Shaping a Minibinder Against Endoribonuclease YbeY

The surface covered by the binder ran across the strands of the target, over an exposed edge strand and onto the neighboring helices, mixing aromatic patches with charged side chains. The target was endoribonuclease YbeY from Verrucomicrobiota, and the binder was a 92-residue protein with three helices and a short strand. All structures and effects on binding were computed, not measured.

Target sequence: MSSNPPPEHLPELLLVNRQRTVSYDVKFIRRIGELAMPHCVAACKSDEAALASLRSVEVSIVSDKTIAKVHGEFFDDPTPTDVITFLHGELVLGAETIRANAKTYRQSPNDEAALCVVHGLLHLAGWNDLRKREAESMAKRQEKIFQLARAALKSA

Starting binder, the first working design: MFLTALQEMFDYIKKIIEKGGLTSEELEEEIKELEEMVEEVAERRKKYGEDDPEYVRAVLRVRRELFAFFRKIARRAGLPPEEFIVIRNRSR

This is the structural model for those sequences.
Amino acid sequence: MSSNPPPEHLPELLLVNRQRTVSYDVKFIRRIGELAMPHCVAACKSDEAALASLRSVEVSIVSDKTIAKVHGEFFDDPTPTDVITFLHGELVLGAETIRANAKTYRQSPNDEAALCVVHGLLHLAGWNDLRKREAESMAKRQEKIFQLARAALKSA
Amino acid sequence: MFLTALQEMFDYIKKIIEKGGLTSEELEEEIKELEEMVEEVAERRKKYGEDDPEYVRAVLRVRRELFAFFRKIARRAGLPPEEFIVIRNRSR
């Protein structure tokens, strides 16, 4: 019954930046992910969700060239994307795509990257964005958790 | 920390093998080889620490080997990649 009471261990968030094209505040992004983690675990759709049993989640910030290669290796679609979630507990973030999306959504690249981390954690928690209703529900939960983590960071 | 992530990836691959009913002496040998590689990374971490450049290089090499094996297993099991990988389906 790892999901209730709160587990003695929350998944540890491990973040590594593997690119230098885009400047990211790695400490901020990692801290938001850490602060978001308890909320994402609490939001698990079932005890069978990956996040309910993972010991760690690794986040890699990589170039768009690298994420496109990963995308192509598994889906025969070698185009960049903002985040790939591996259900074994890994998130891969595409640095240039995230920067471009941040501009489109009028957010800082650091906020957009942190939102991508929360998005991936919710996928690990069993949320999906396949249908419009589910995507809207997931986006609302993602934003709520991000704001809670952001607020907690300020009060620390 | 990277070692935990390698171990979790490998454990997940083993679950896919079991779920898919994939058994062969070839696979058992590959699993044994990968286990030895992960153990060698663990021994290097313990002996030299996480900041050792050869430890980091070994982690990256074993990670590439695990990804190659992961793709092979997914194909043999007939599992679509969507069963173990999620790509964002909608922009917000």

The first trial made the replacement Arg71Asn in the binder's third helix, where arginine lay against target Glu73 and Phe74. It left a weaker binder in the prediction. Asparagine still reached Phe74 but lost Glu73, suggesting that a long, positive side chain better suited this acidic neighbor.

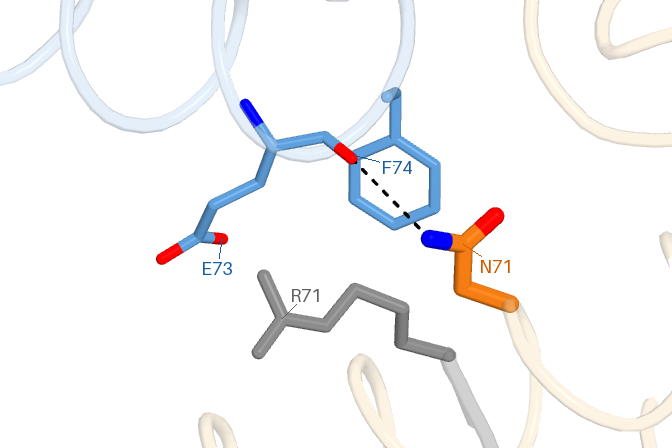
Arg71Asn beside target Glu73 and Phe74, with the old side chain gray, the new one orange and target residues blue. In every panel, a dashed line is a polar contact in that particular model; the text counts only contacts that most of the models share.

Trial 2 tested Arg63Val in the same helix. The arginine formed a salt bridge with target Glu90, although it also sat near the like-charged target Arg18. The replacement rendered the binder far less sticky in the model, and no reliable bound arrangement emerged. Short, uncharged valine could not have kept the bridge, a plausible cause.

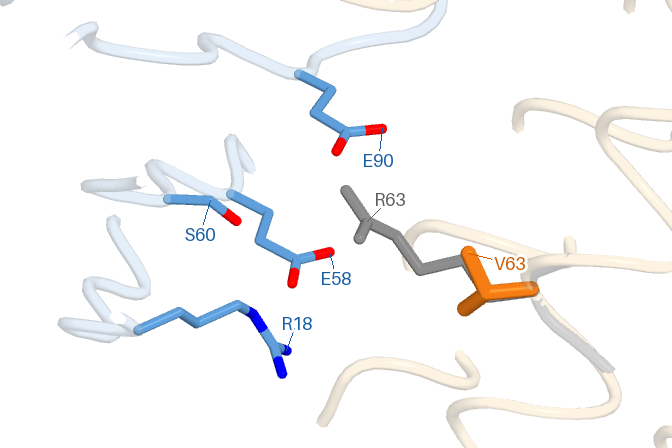
Arg63Val, overlaid on the earlier pose, near target Arg18, Glu58, Ser60 and Glu90.

Trial 3 combined Tyr12Phe + Val59His. Binder Tyr12, in the first helix, rested on target Leu87 and His88, while Val59, in the third, had no consistent partner. The pair improved predicted binding and entered the working design. Phe12 kept His88, His59 grazed target Arg18 and Glu58, and binder Leu60 settled against Arg18. Neither replacement could be credited alone.

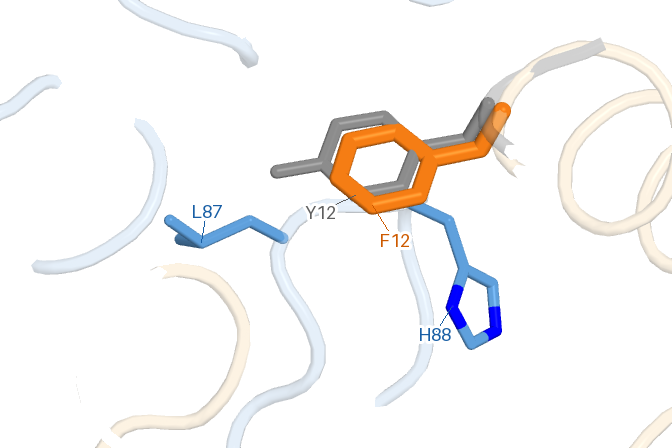
Tyr12Phe with target Leu87 and His88.

Trial 4 introduced Ala5Ser, where the first helix pressed against target Glu58. The variant showed a loss of predicted affinity. Ser5 made a backbone hydrogen bond to Glu58, but binder Glu8 and Leu60 lost their packing on target Leu54 and Arg18. The more polar residue may have disturbed the seating of the helix.

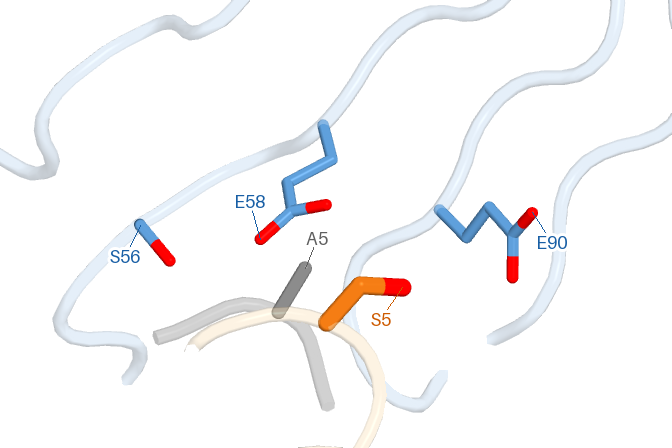
Ala5Ser near target Ser56, Glu58 and Glu90.

Trial 5 tested Met1Leu + Phe12Tyr. The binder's terminal methionine had no lasting contact, and Phe12 lay on target His88. Swapping in the pair left an about equally good predicted binder, and the working design was unchanged. Leu1 reached target Arg18 as Leu60 lost it, while Tyr12 held His88. Either ring appeared acceptable at position 12.

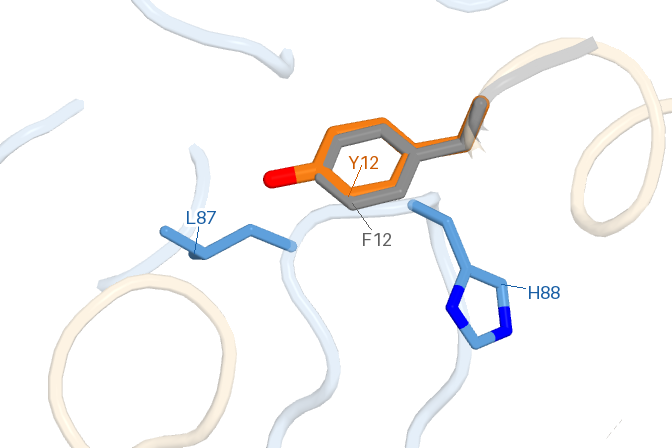
Phe12Tyr with target Leu87 and His88.

Trial 6 made the replacement Arg63Tyr, at the binder's salt bridge to target Glu90. This was a severe setback for predicted binding, and the complex could not be modelled with confidence. Since both a small side chain and a bulky one had fared badly, size alone was an unlikely substitute for arginine's charge and flexible reach.

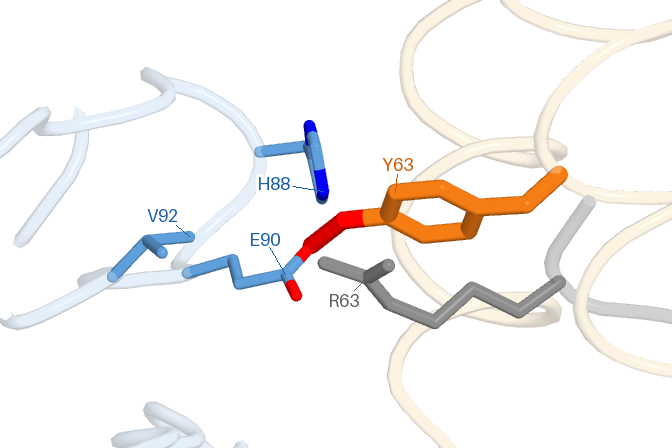
Arg63Tyr near target His88, Glu90 and Val92.

Trial 7 tested Phe70Leu in the third helix, where the ring by then only brushed target Phe74, Phe86 and His88. The replacement left a stronger predicted binder and was carried forward. Leu70 packed against Phe74. A smaller, more adaptable hydrophobic side chain probably fitted this aromatic patch better than a rigid ring.

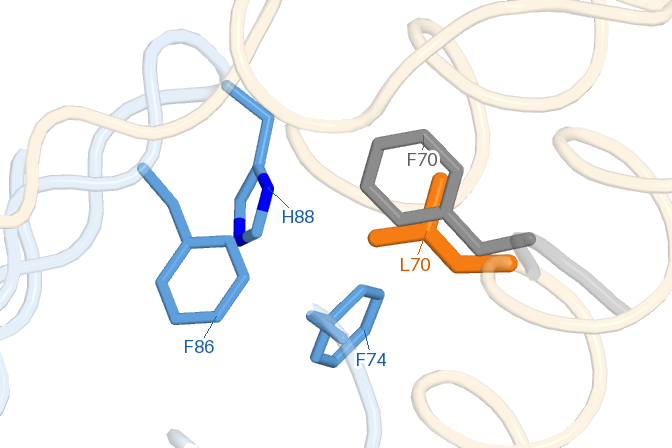
Phe70Leu among target Phe74, Phe86 and His88.

Trial 8 introduced Phe84Tyr just before the binder's strand. The phenylalanine leaned on target Phe74 and shared a backbone hydrogen bond with target Leu87. Tyrosine rendered the binder stickier in the model and joined the working design. It made the same contacts, so these did not explain the gain.

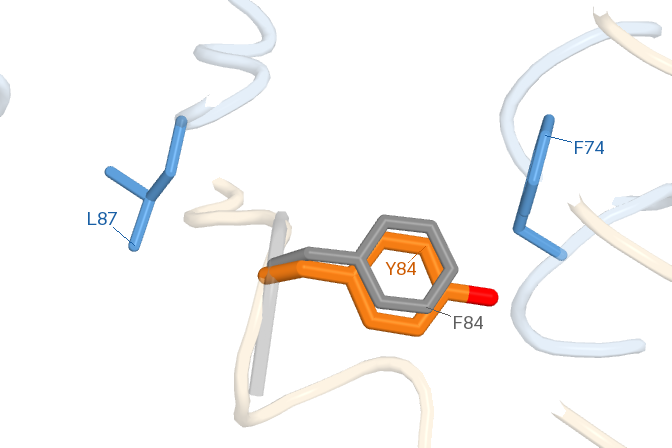
Phe84Tyr with target Phe74 and Leu87.

Trial 9 combined Ala5Ser + Val86Tyr. Binder Ala5 touched target Glu58, while Val86, in the strand, paired its backbone with target Thr85 and packed on His123. Together the replacements weakened predicted binding. Tyr86 kept those contacts and added target Leu87, Asn128 and Leu130, but Ser5 had no stable partner, and binder Pro81 and Glu82 slipped off target Phe74 and Phe75, respectively. Because Ala5Ser had been unfavorable alone, the tyrosine's own effect remained uncertain.

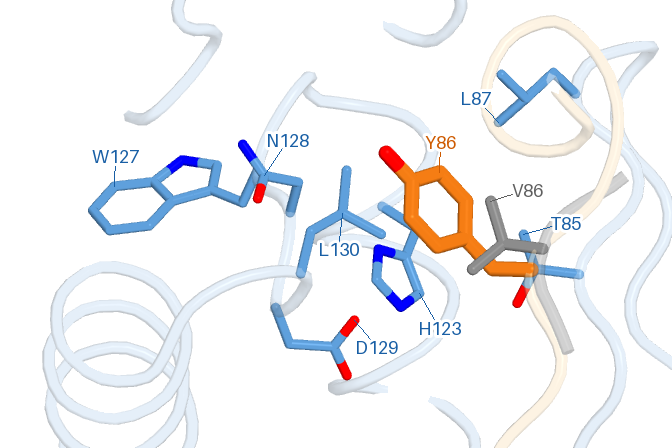
Val86Tyr near target Thr85, Leu87, His123, Asn128 and Leu130.

Trial 10 tested Glu8Gln + Arg63Met. Binder Glu8 packed on target Leu54 and hydrogen-bonded to the backbone of Arg55 and Ser56, while Arg63 paired with target Glu90. Predicted affinity fell. Gln8 kept the backbone bonds and added one to target His88, whereas Met63 scarcely reached Glu90. The missing salt bridge was the likelier cause, though it was not isolated.

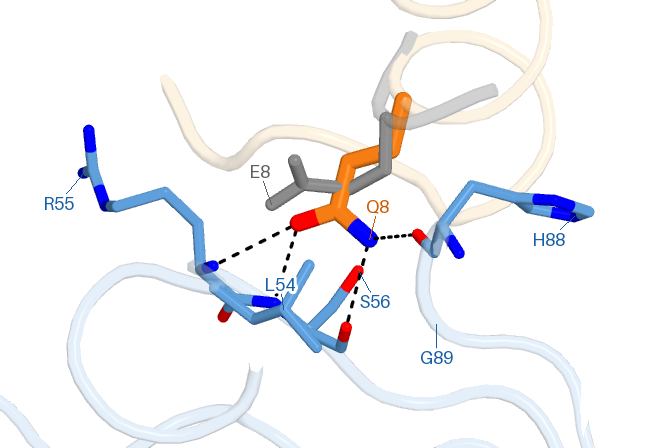
Glu8Gln near target Leu54, Arg55, Ser56 and His88.

Trial 11 combined Leu3Met + Phe67Leu. Binder Leu3 lay against target Arg55, and Phe67, in the third helix, against target Phe74 and Phe86. Swapping in both left predicted binding about the same, and they were not adopted. Met3 held Arg55, while Leu67 kept only Phe86, which binder Leu70 now also touched. The neighboring leucine may have made up for the lost ring.

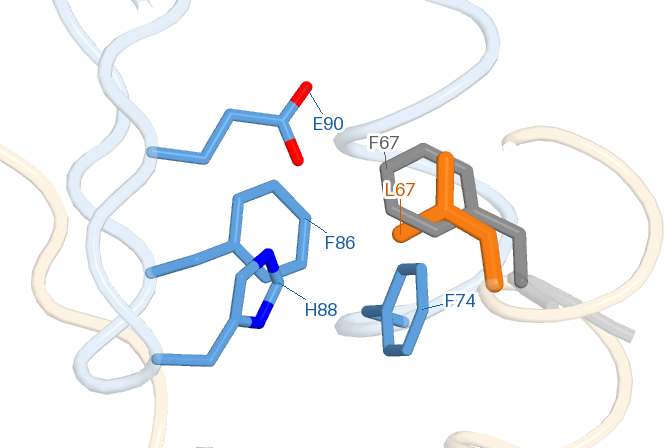
Phe67Leu among target Phe74, Phe86, His88 and Glu90.

Trial 12 tested Arg45Leu + Arg63Lys. Binder Arg45, in the second helix, formed a salt bridge with target Glu12, as Arg63 did with Glu90. The pair was a setback for predicted binding. Leu45 lost hold of the target, and Lys63 bridged Glu58 and Glu90 while lying near Arg18. The binder also shifted, pulling Leu70 off target Phe74. Keeping the charge at position 63 was not enough here, but either replacement could have been responsible.

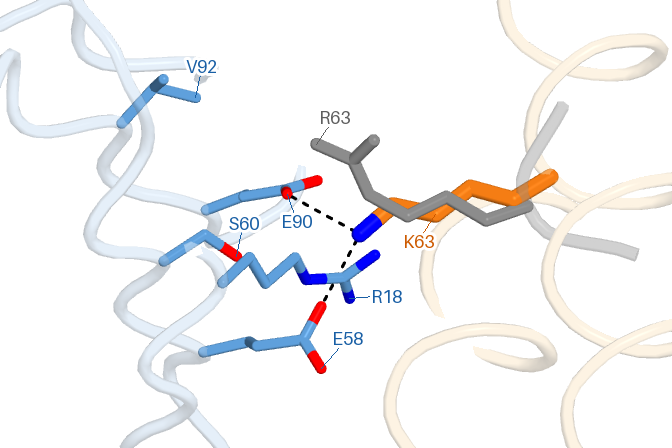
Arg63Lys near target Arg18, Glu58, Ser60 and Glu90.

Trial 13 made the replacement Met1Gly, at a binder residue with no regular target contact. It left a weaker predicted binder. Gly1 made a backbone hydrogen bond to target Glu12, but the binder moved, and Ala5, Glu8 and Leu60 lost packing on target Glu58, Leu54 and Arg18, respectively. The new bond apparently did not repay that rearrangement.

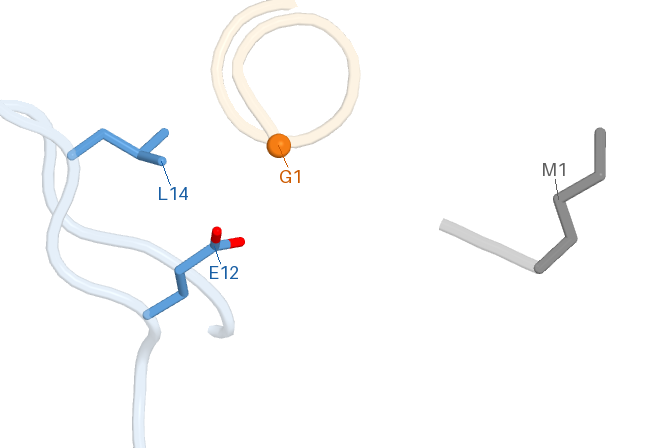
Met1Gly near target Glu12 and Leu14, with the old binder overlaid on the new pose.

Trial 14 tested Ile85Leu in the binder's strand, where isoleucine nestled among target Phe74, Phe75 and Phe86. This rendered the binder far less sticky in the model. Leucine touched the same rings, and only the contact of binder Pro81 with Phe74 disappeared, too little to explain so large an effect. Isoleucine branches next to the backbone, which favors strands and may have given a closer fit.

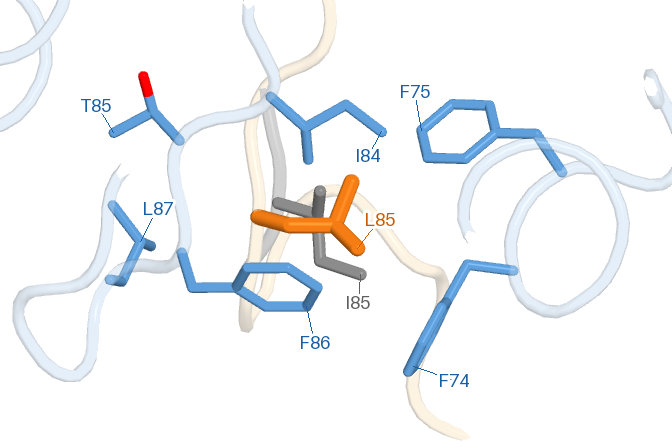
Ile85Leu among target Phe74, Phe75 and Phe86.

Trial 15 combined Phe67His + Arg90Glu. Binder Phe67 packed on target Phe74 and Phe86, while Arg90, in the tail, just skimmed target Tyr105. The pair improved predicted binding and was kept. His67 retained both aromatic partners and added a hydrogen bond to target Glu90, whereas the binder's new Glu90 made no persistent contact. Binder Arg63 also gained a hydrogen bond to target Ser60. A polar ring plausibly suited this boundary between aromatic and acidic surface, although its contribution was not separated from that of Arg90Glu.

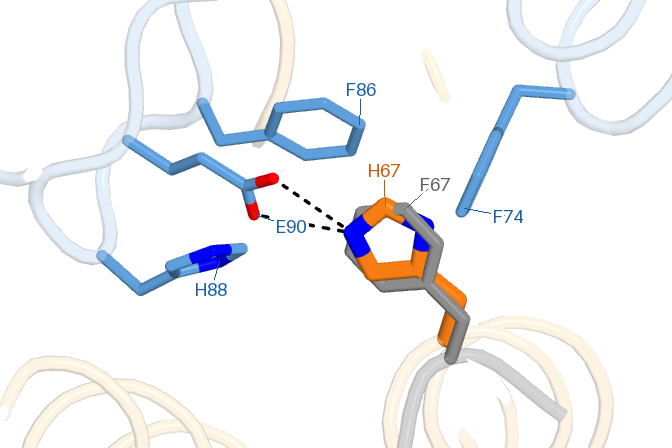
Phe67His among target Phe74, Phe86, His88 and Glu90.

The best design carried Tyr12Phe + Val59His + Phe67His + Phe70Leu + Phe84Tyr + Arg90Glu. It was predicted to bind far better than the starting design, with a confidently modelled interface.

Final binder sequence: MFLTALQEMFDFIKKIIEKGGLTSEELEEEIKELEEMVEEVAERRKKYGEDDPEYVRAHLRVRRELHAFLRKIARRAGLPPEEYIVIRNESR

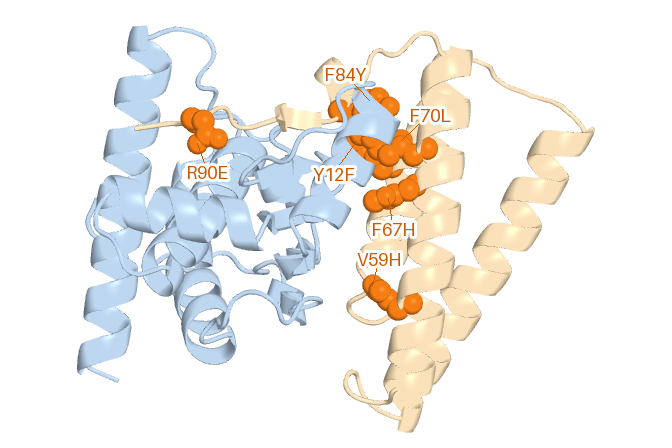
The whole final complex, with the target pale blue, the binder pale orange and side chains that differ from the start as orange spheres.

For this target, the predictions favored a binder strand paired with the backbone at target Thr85 and Leu87, and closely fitted side chains over target Phe74, Phe75 and Phe86. In the binder, that meant isoleucine at 85, leucine at 70 and tyrosine at 84. Around this core they favored arginine at 63 for target Glu90 and at 71 for target Glu73, with histidine at 67 a promising link between the aromatic and charged regions. On the first helix they favored alanine at 5 and accepted either aromatic ring at 12 against target His88. They argued most strongly against valine or tyrosine at 63 and leucine at 85, and also against asparagine at 71, serine at 5 and glycine at 1, the last two showing how a new hydrogen bond could come at the expense of existing packing.